# Redesigning an antibody interface with Ribonuclease VapC

Target, the bacterial Ribonuclease VapC: MILVDTSAWIEFLRDTGSPSCERVTELLGLEIATCDPVRMEVFAGARDEAHLRSLRGLLARATTLETSPTDYEDAAALYRGCRRGGETVRKLIDCLIAAHAIRAHIPLLQADANFDVLARHTPLMLDRV

Starting antibody Fv, numbered sequentially along each chain: VH: EVQLVESGGGLVQPGGSLRLSCAASGYTSDDYLIHWVRQAPGKGLEWIGGIDLDDGDTIFSPKFKGRFTISADTSKNTAYLQMNSLRAEDTAVYYCARTGSGGVFAYWGQGTLVTVSS VL: DIQMTQSPSSLSASVGDRVTITCRASSSSGVGVVHWYQQKPGKAPKLLIYSASILQSGVPSRFSGSRSGTDFTLTISSLQPEDFATYYCQQYNYKSYTWTFGQGTKVEIK

Computed backbone of the complex, before any changes:
Amino acid sequence: MILVDTSAWIEFLRDTGSPSCERVTELLGLEIATCDPVRMEVFAGARDEAHLRSLRGLLARATTLETSPTDYEDAAALYRGCRRGGETVRKLIDCLIAAHAIRAHIPLLQADANFDVLARHTPLMLDRV
Amino acid sequence: EVQLVESGGGLVQPGGSLRLSCAASGYTSDDYLIHWVRQAPGKGLEWIGGIDLDDGDTIFSPKFKGRFTISADTSKNTAYLQMNSLRAEDTAVYYCARTGSGGVFAYWGQGTLVTVSS
Amino acid sequence: DIQMTQSPSSLSASVGDRVTITCRASSSSGVGVVHWYQQKPGKAPKLLIYSASILQSGVPSRFSGSRSGTDFTLTISSLQPEDFATYYCQQYNYKSYTWTFGQGTKVEIK
Repeated sequence: MILVDTSAWIEFLRDTGSPSCERVTELLGLEIATCDPVRMEVFAGARDEAHLRSLRGLLARATTLETSPTDYEDAAALYRGCRRGGETVRKLIDCLIAAHAIRAHIPLLQADANFDVLARHTPLMLDRV
Repeated sequence: EVQLVESGGGLVQPGGSLRLSCAASGYTSDDYLIHWVRQAPGKGLEWIGGIDLDDGDTIFSPKFKGRFTISADTSKNTAYLQMNSLRAEDTAVYYCARTGSGGVFAYWGQGTLVTVSS
Repeated sequence: DIQMTQSPSSLSASVGDRVTITCRASSSSGVGVVHWYQQKPGKAPKLLIYSASILQSGVPSRFSGSRSGTDFTLTISSLQPEDFATYYCQQYNYKSYTWTFGQGTKVEIK
């Protein structure tokens, strides 16, 4: 099972032909995970109600990892841990998404360099394509 | 290329004080930490603490907090280890190291020997 | 604080032997990645492997690293004369902001 980050969904939805775009296509036939922070970011990009229904249908294929209050505390710890380890994650929401993947012990598929920083300082695993 | 040079080692009596310097030079990223690591003769590596040269923020191993302090002079790109109330068990080679990506101690100096002996 | 315990503390081996060194964290709390260093007498430590399994540039492919939970392993697939040294693991704890070395493993010629 792989958690698919918003950045990878965006590559897929825009049909960029990138490695992450192609990896999402492969994973649609397999078990995938999502979480509410990712769902929030994807749904916020909907143009209209028909587009929103399409995005809901797409993400309904995924197992939703339920957000725990500890994920927020862990996200803060991940941010601070990276910064005090010598590198800064620019978006806290990326730390929150990473906290879900770490707690579930599953890799994250992404197209955002912030997750490389996280993987260098924390036990976050990346699905490498 | 990154280079680290330790200085200030030598012979000191028990109860004395000593200040070590770690001068960093060469091309570096702006965000890096300088760490102090020691090694007693025939023993393993022991992390003492580190400092961010940009903002002076320090971190310490709980074992060394209180007797040792770390400071920096950012204009000279230099970190310092102040050691007080020295004991015989503080006899060691003292290294400075700089982190690379991921908190790895990628760059090391050659070390400076501190001998605490009456 | 997290303790890193290496096994064995020392070993004797012959050229060509497969050598395995294990490093275990005392708890999983905040344990991030583990790095491996080689040190020869009178020299500063040298980075071999970072982030548990990635070889540093210039390090021979006979070195490899792996992780299983709080257990980290360094393997030398075919020991060479230049590999007789002391090996240290090191972890960064992303919750306490501390670096911890293992006590070291000395690899000696048989």

All structures here are computed, and every verdict on binding is a prediction, not a measurement.

## CDR-H3 and CDR-L1 opposite the target's Arg120

Round 1 combines heavy G102S + light V33P, and the predicted effect is stronger binding. In CDR-H3, heavy Gly102 makes a backbone hydrogen bond to the target's Glu87, whereas the serine makes one to Arg120. In CDR-L1, light Val33 only grazes the target's Ala119, Arg120 and Thr122, while proline's rigid ring rests against Arg120. Light Tyr92 also gains contact with the target's His121, and light Tyr94 with Ala77 and Gly81. Neither mutation can be credited alone, and the pair becomes the template, the design on which the next round builds.

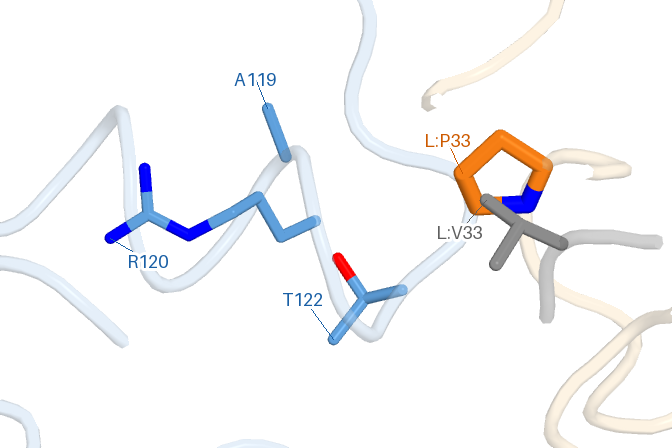
Light V33P beside the target's Ala119, Arg120 and Thr122, with the old side chain gray, the new one orange and target residues blue. Each close-up shows one of several predicted models, with close polar atoms joined by dashes; the text counts only contacts that most of the models share.

When heavy S102Y is introduced in round 2, the predicted complex is about as tight as before. The backbone hydrogen bond to the target's Arg120 gives way to packing against the same residue. Aromatic rings often pair well with arginine, but this exchange appears to be an even one, so the template keeps serine.

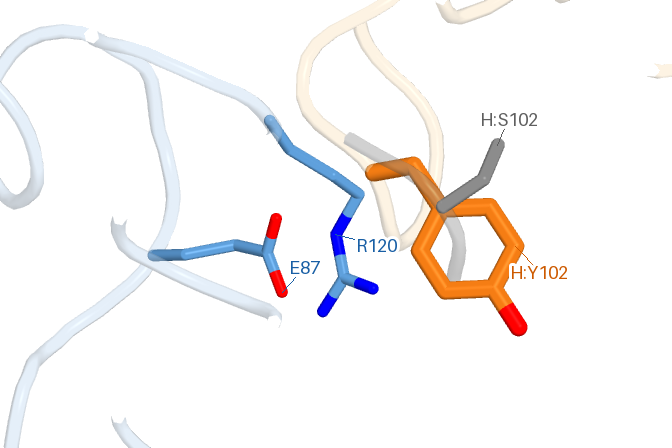
Heavy S102Y with the target's Glu87 and Arg120.

Should round 3's heavy S101G be adopted, the target is expected to be held far more weakly. Heavy Ser101 merely brushes the target's Glu87 and Arg120, yet the glycine variant cannot be placed reliably on the target. Such faint contacts do not explain the loss, though glycine may leave CDR-H3 too flexible. Serine stays.

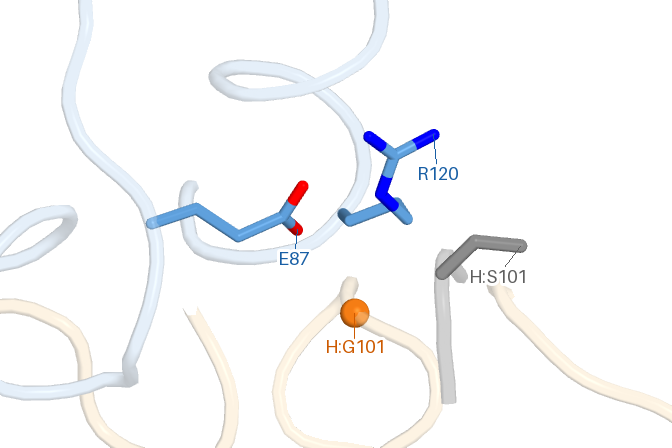
Heavy S101G, laid onto the template's pose, near the target's Glu87 and Arg120.

## Along the target's stretch from Gly81 to Gly86

The expected effect of heavy L33A, in round 4, is weaker binding. Heavy Leu33 in CDR-H1 lies against the target's Gly85 and Gly86, where a helix ends, and alanine keeps no consistent contact. Glycines offer no side chain to meet a partner halfway, so the antibody probably has to supply the reach. The mutation is dropped.

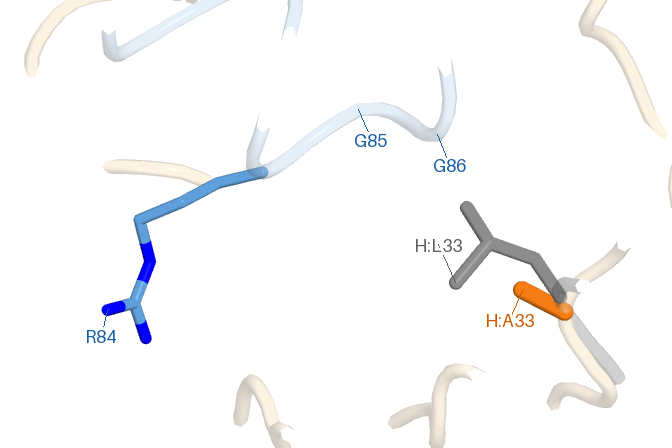
Heavy L33A facing the target's Arg84, Gly85 and Gly86.

When round 5 introduces light Y92D, the modelled complex is much weaker. Light Tyr92 in CDR-L3 hydrogen-bonds to the backbone of the target's Gly81 and Gly85, and packs against both and against His121. With aspartate, no dependable binding pose emerges. A short, charged side chain presumably cannot replace a ring that covers exposed backbone while carrying a hydroxyl to bond with it. Tyrosine is retained.

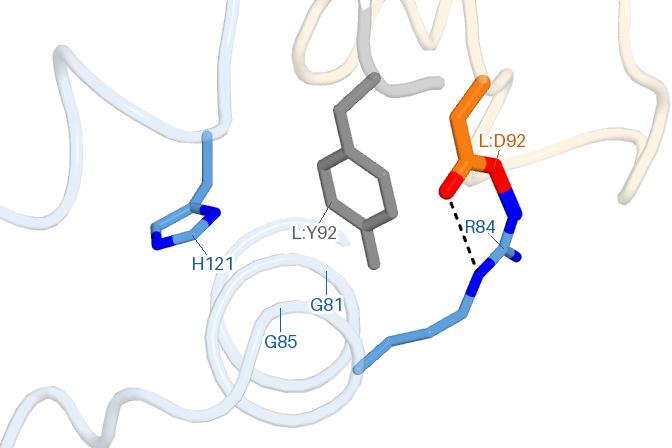
Light Y92D among the target's Gly81, Arg84, Gly85 and His121.

With heavy I59A in round 6, the target is predicted to be held about equally tightly. Isoleucine and alanine at this CDR-H2 position both make only glancing contact with the target's Arg84, so trimming the side chain seems to cost little. The template is unchanged.

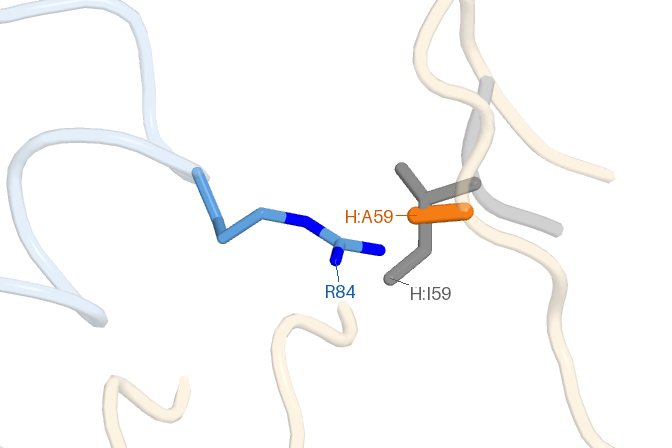
Heavy I59A next to the target's Arg84.

## CDR-L1 and the heavy-chain loops near the target's Pro123 and Arg84

Round 7 tries light G30S, and the computed effect is much stronger binding. Light Gly30 in CDR-L1 has no lasting contact with the target. Serine just reaches the target's Pro123, and light Pro33 now also packs against Ala119. These additions are too modest to explain the gain by themselves. One possibility is that serine, being less flexible than glycine, steadies the loop in a useful shape. The mutation joins the template.

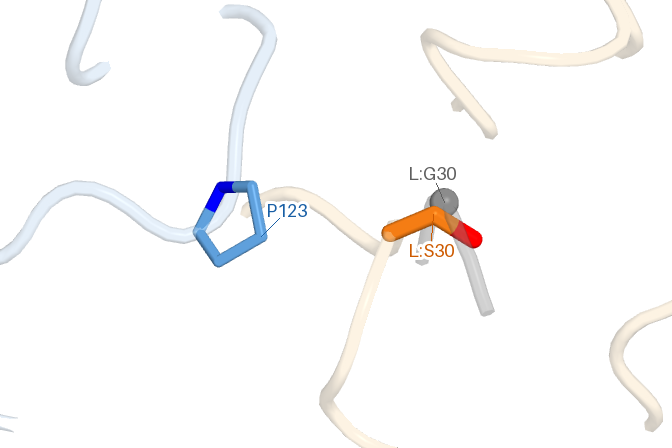
Light G30S near the target's Pro123.

When heavy L33W is introduced in round 8, the predicted complex is tighter. Where leucine lies against the target's Gly85 and Gly86, tryptophan packs against Arg84 and Gly86 and hydrogen-bonds to the backbone of Arg83. Heavy Thr58 loses its backbone hydrogen bond to the target's Arg84, apparently an affordable price. Together with the alanine result, this suggests that the site rewards bulk, and the indole adds a hydrogen-bond donor that leucine's side chain lacks. Tryptophan is carried forward.

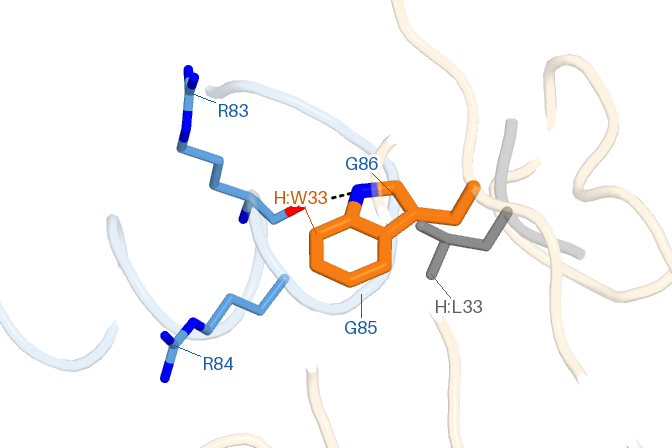
Heavy L33W with the target's Arg83, Arg84, Gly85 and Gly86.

Should heavy D57S + light G32R be adopted in round 9, the target is expected to be held far more weakly. Heavy Asp57 in CDR-H2 forms a salt bridge with the target's Arg84, while serine makes no stable contact. Light Gly32 in CDR-L1 skims the target from Arg120 to Pro123, whereas arginine packs against Pro123 alone. The lost charge pair and the added bulk are both plausible causes, and this round cannot separate them. Neither mutation is kept.

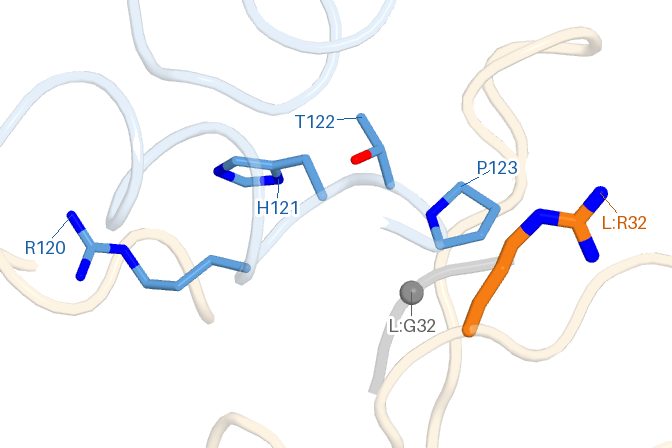
Light G32R beside the target's Arg120, His121, Thr122 and Pro123.

## The light chain and CDR-H3 around the target's Ala119 to Pro123

The predicted effect of round 10's light Y94R is much weaker binding. Light Tyr94 in CDR-L3 spans the target's Ala77, Leu78 and Gly81 on a helix, and Thr122 and Pro123 on a loop. The arginine variant yields no trustworthy pose. This largely nonpolar patch probably suits a flat ring much better than a flexible, charged chain. The template keeps tyrosine.

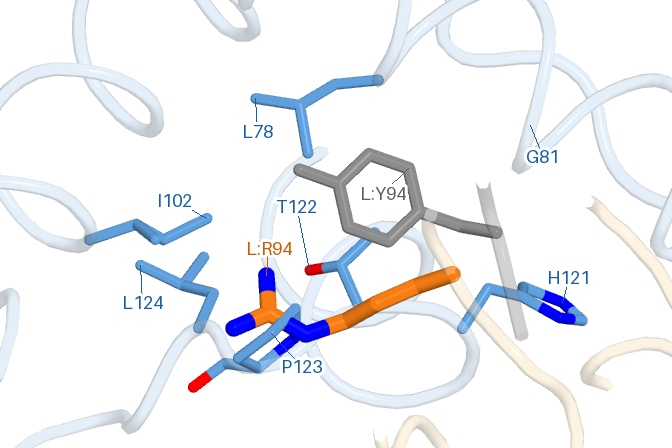
Light Y94R, laid onto the template's pose, with the target's Leu78, Gly81, His121, Thr122 and Pro123.

When light P33D is introduced in round 11, the computed complex is essentially as tight as the template's. Proline's packing on the target's Arg120 is replaced by a hydrogen bond between the two backbones, with no salt bridge despite the opposite charges. Elsewhere, heavy Asp57 gains a salt bridge with the target's Arg83, light Ser51 packs on Arg120 and light Tyr92 on Arg84, while heavy Trp33 loses contact with Gly86. The rearrangement brings no clear advantage, so proline stays.

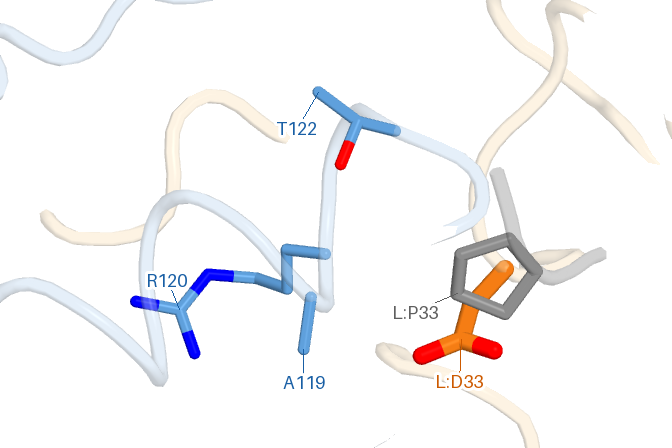
Light P33D beside the target's Ala119, Arg120 and Thr122.

With heavy S102R in round 12, the target is expected to be held about as tightly. Serine's backbone hydrogen bond to the target's Arg120 disappears, and the new arginine packs against that residue, bringing like charges close together. Heavy Trp33 again loses contact with the target's Gly86. Since serine, tyrosine and arginine all fare similarly, heavy position 102 seems tolerant of both size and charge. The template retains serine.

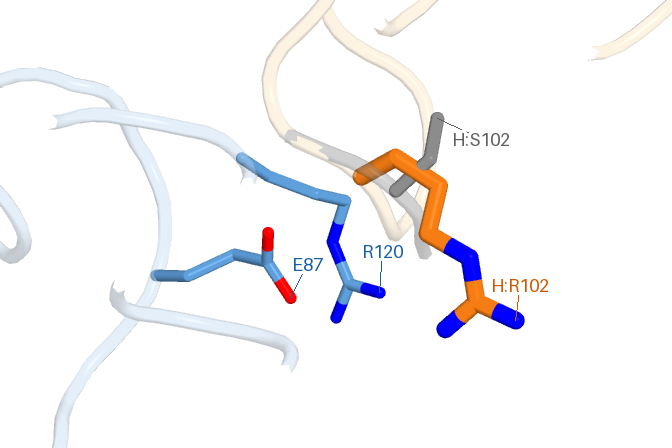
Heavy S102R with the target's Glu87 and Arg120.

Round 13 makes light G32D, whose expected effect is weaker binding. Glycine's faint contacts along the target's Arg120 to Pro123 become packing on Pro123 alone, and light Val31 now packs there too. Both charges have now appeared at this position in variants predicted to bind more weakly, although arginine was never tested alone. The loop may need glycine's small size or backbone freedom to lie along the target, and glycine remains.

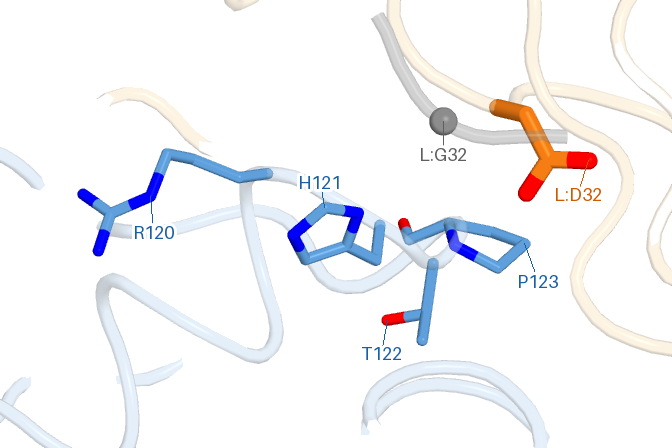
Light G32D beside the target's Arg120, His121, Thr122 and Pro123.

## Heavy and light loops across the interface

When round 14 introduces heavy D57G + light Y94F, the modelled complex is weaker. Phenylalanine keeps all of tyrosine's packing on the target's Ala77, Leu78, Gly81, Thr122 and Pro123. Glycine gives up the salt bridge to the target's Arg84, although heavy Thr58 regains its backbone hydrogen bond there. The missing salt bridge is the likelier cause, in line with round 9, but neither round isolates it. The pair is set aside.

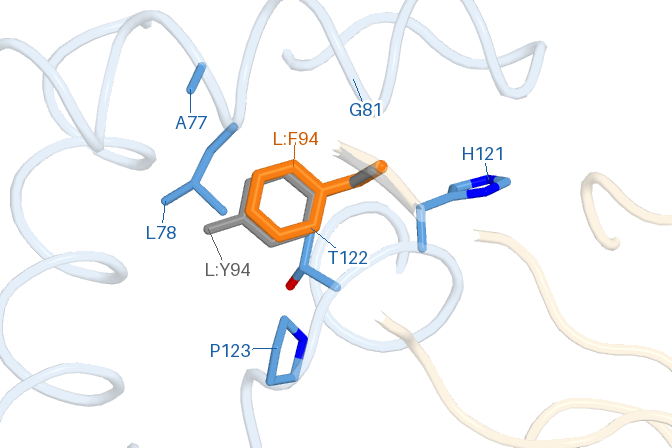
Light Y94F against the target's Ala77, Leu78, Gly81, Thr122 and Pro123.

Should heavy G103L + light S29Y be adopted in round 15, the target is predicted to be held more weakly. Heavy Gly103 in CDR-H3 sits just within reach of the target's Gly85, Glu87 and His121, but leucine makes no persistent contact. Light Tyr29 in CDR-L1 only grazes the target's Pro123, as serine does, and light Trp99 loses its packing on Gly85. The added bulk may disturb the fit, though the blame cannot be assigned to either mutation. Neither is kept.

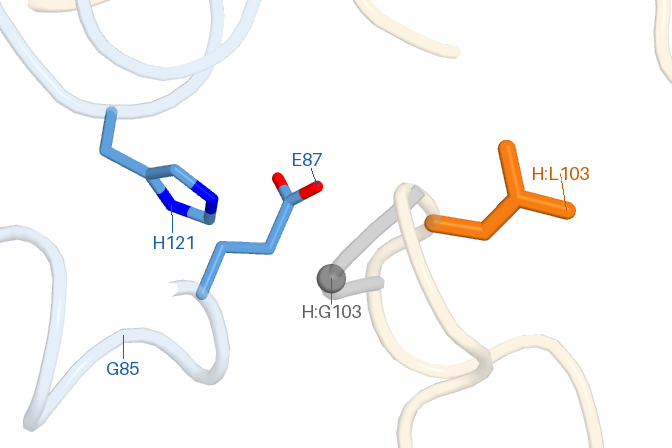
Heavy G103L near the target's Gly85, Glu87 and His121.

## The interface as a whole

The best design is the template from round 8, carrying heavy L33W + heavy G102S + light G30S + light V33P. It is predicted to bind far more strongly than the starting antibody, and its interface is modelled with confidence.

Final sequence: VH: EVQLVESGGGLVQPGGSLRLSCAASGYTSDDYWIHWVRQAPGKGLEWIGGIDLDDGDTIFSPKFKGRFTISADTSKNTAYLQMNSLRAEDTAVYYCARTGSSGVFAYWGQGTLVTVSS VL: DIQMTQSPSSLSASVGDRVTITCRASSSSSVGPVHWYQQKPGKAPKLLIYSASILQSGVPSRFSGSRSGTDFTLTISSLQPEDFATYYCQQYNYKSYTWTFGQGTKVEIK

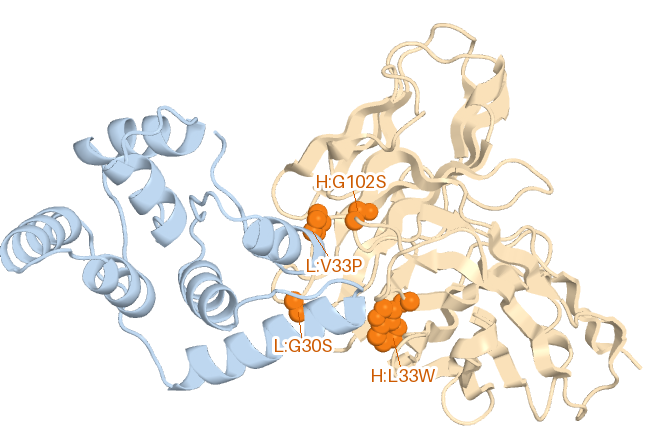
The final complex, with the target pale blue, the antibody pale orange and side chains that differ from the start as orange spheres.

The predictions favor aromatic side chains along the target's stretch from Ala77 to Gly86. Light Tyr92 bonds to the exposed backbone of its glycines, and light Tyr94 covers the patch from Ala77 and Leu78 across to Pro123, where the ring seems to matter most. Heavy Trp33 supplies bulk and a hydrogen bond at the helix end. Light Tyr97, which bonds to the target's Arg80, and light Trp99, on Gly85, complete the group, though neither was varied.

Acidic residues appear to suit the target's Arg83 and Arg84, which form salt bridges with heavy Asp55 and heavy Asp57, respectively, in the final model. Heavy position 59, though it packs on Arg84 in that model, tolerates trimming. Opposite the target's Arg120, heavy Ser102 and light Pro33 serve well, but other side chains fare similarly.

Within the loops, the predictions favor serine at light 30 and heavy 101, and glycine at light 32 and, less certainly, heavy 103. They argue against putting charged residues in place of light Tyr92 or Tyr94, shrinking heavy position 33, or giving up the salt bridge from heavy Asp57.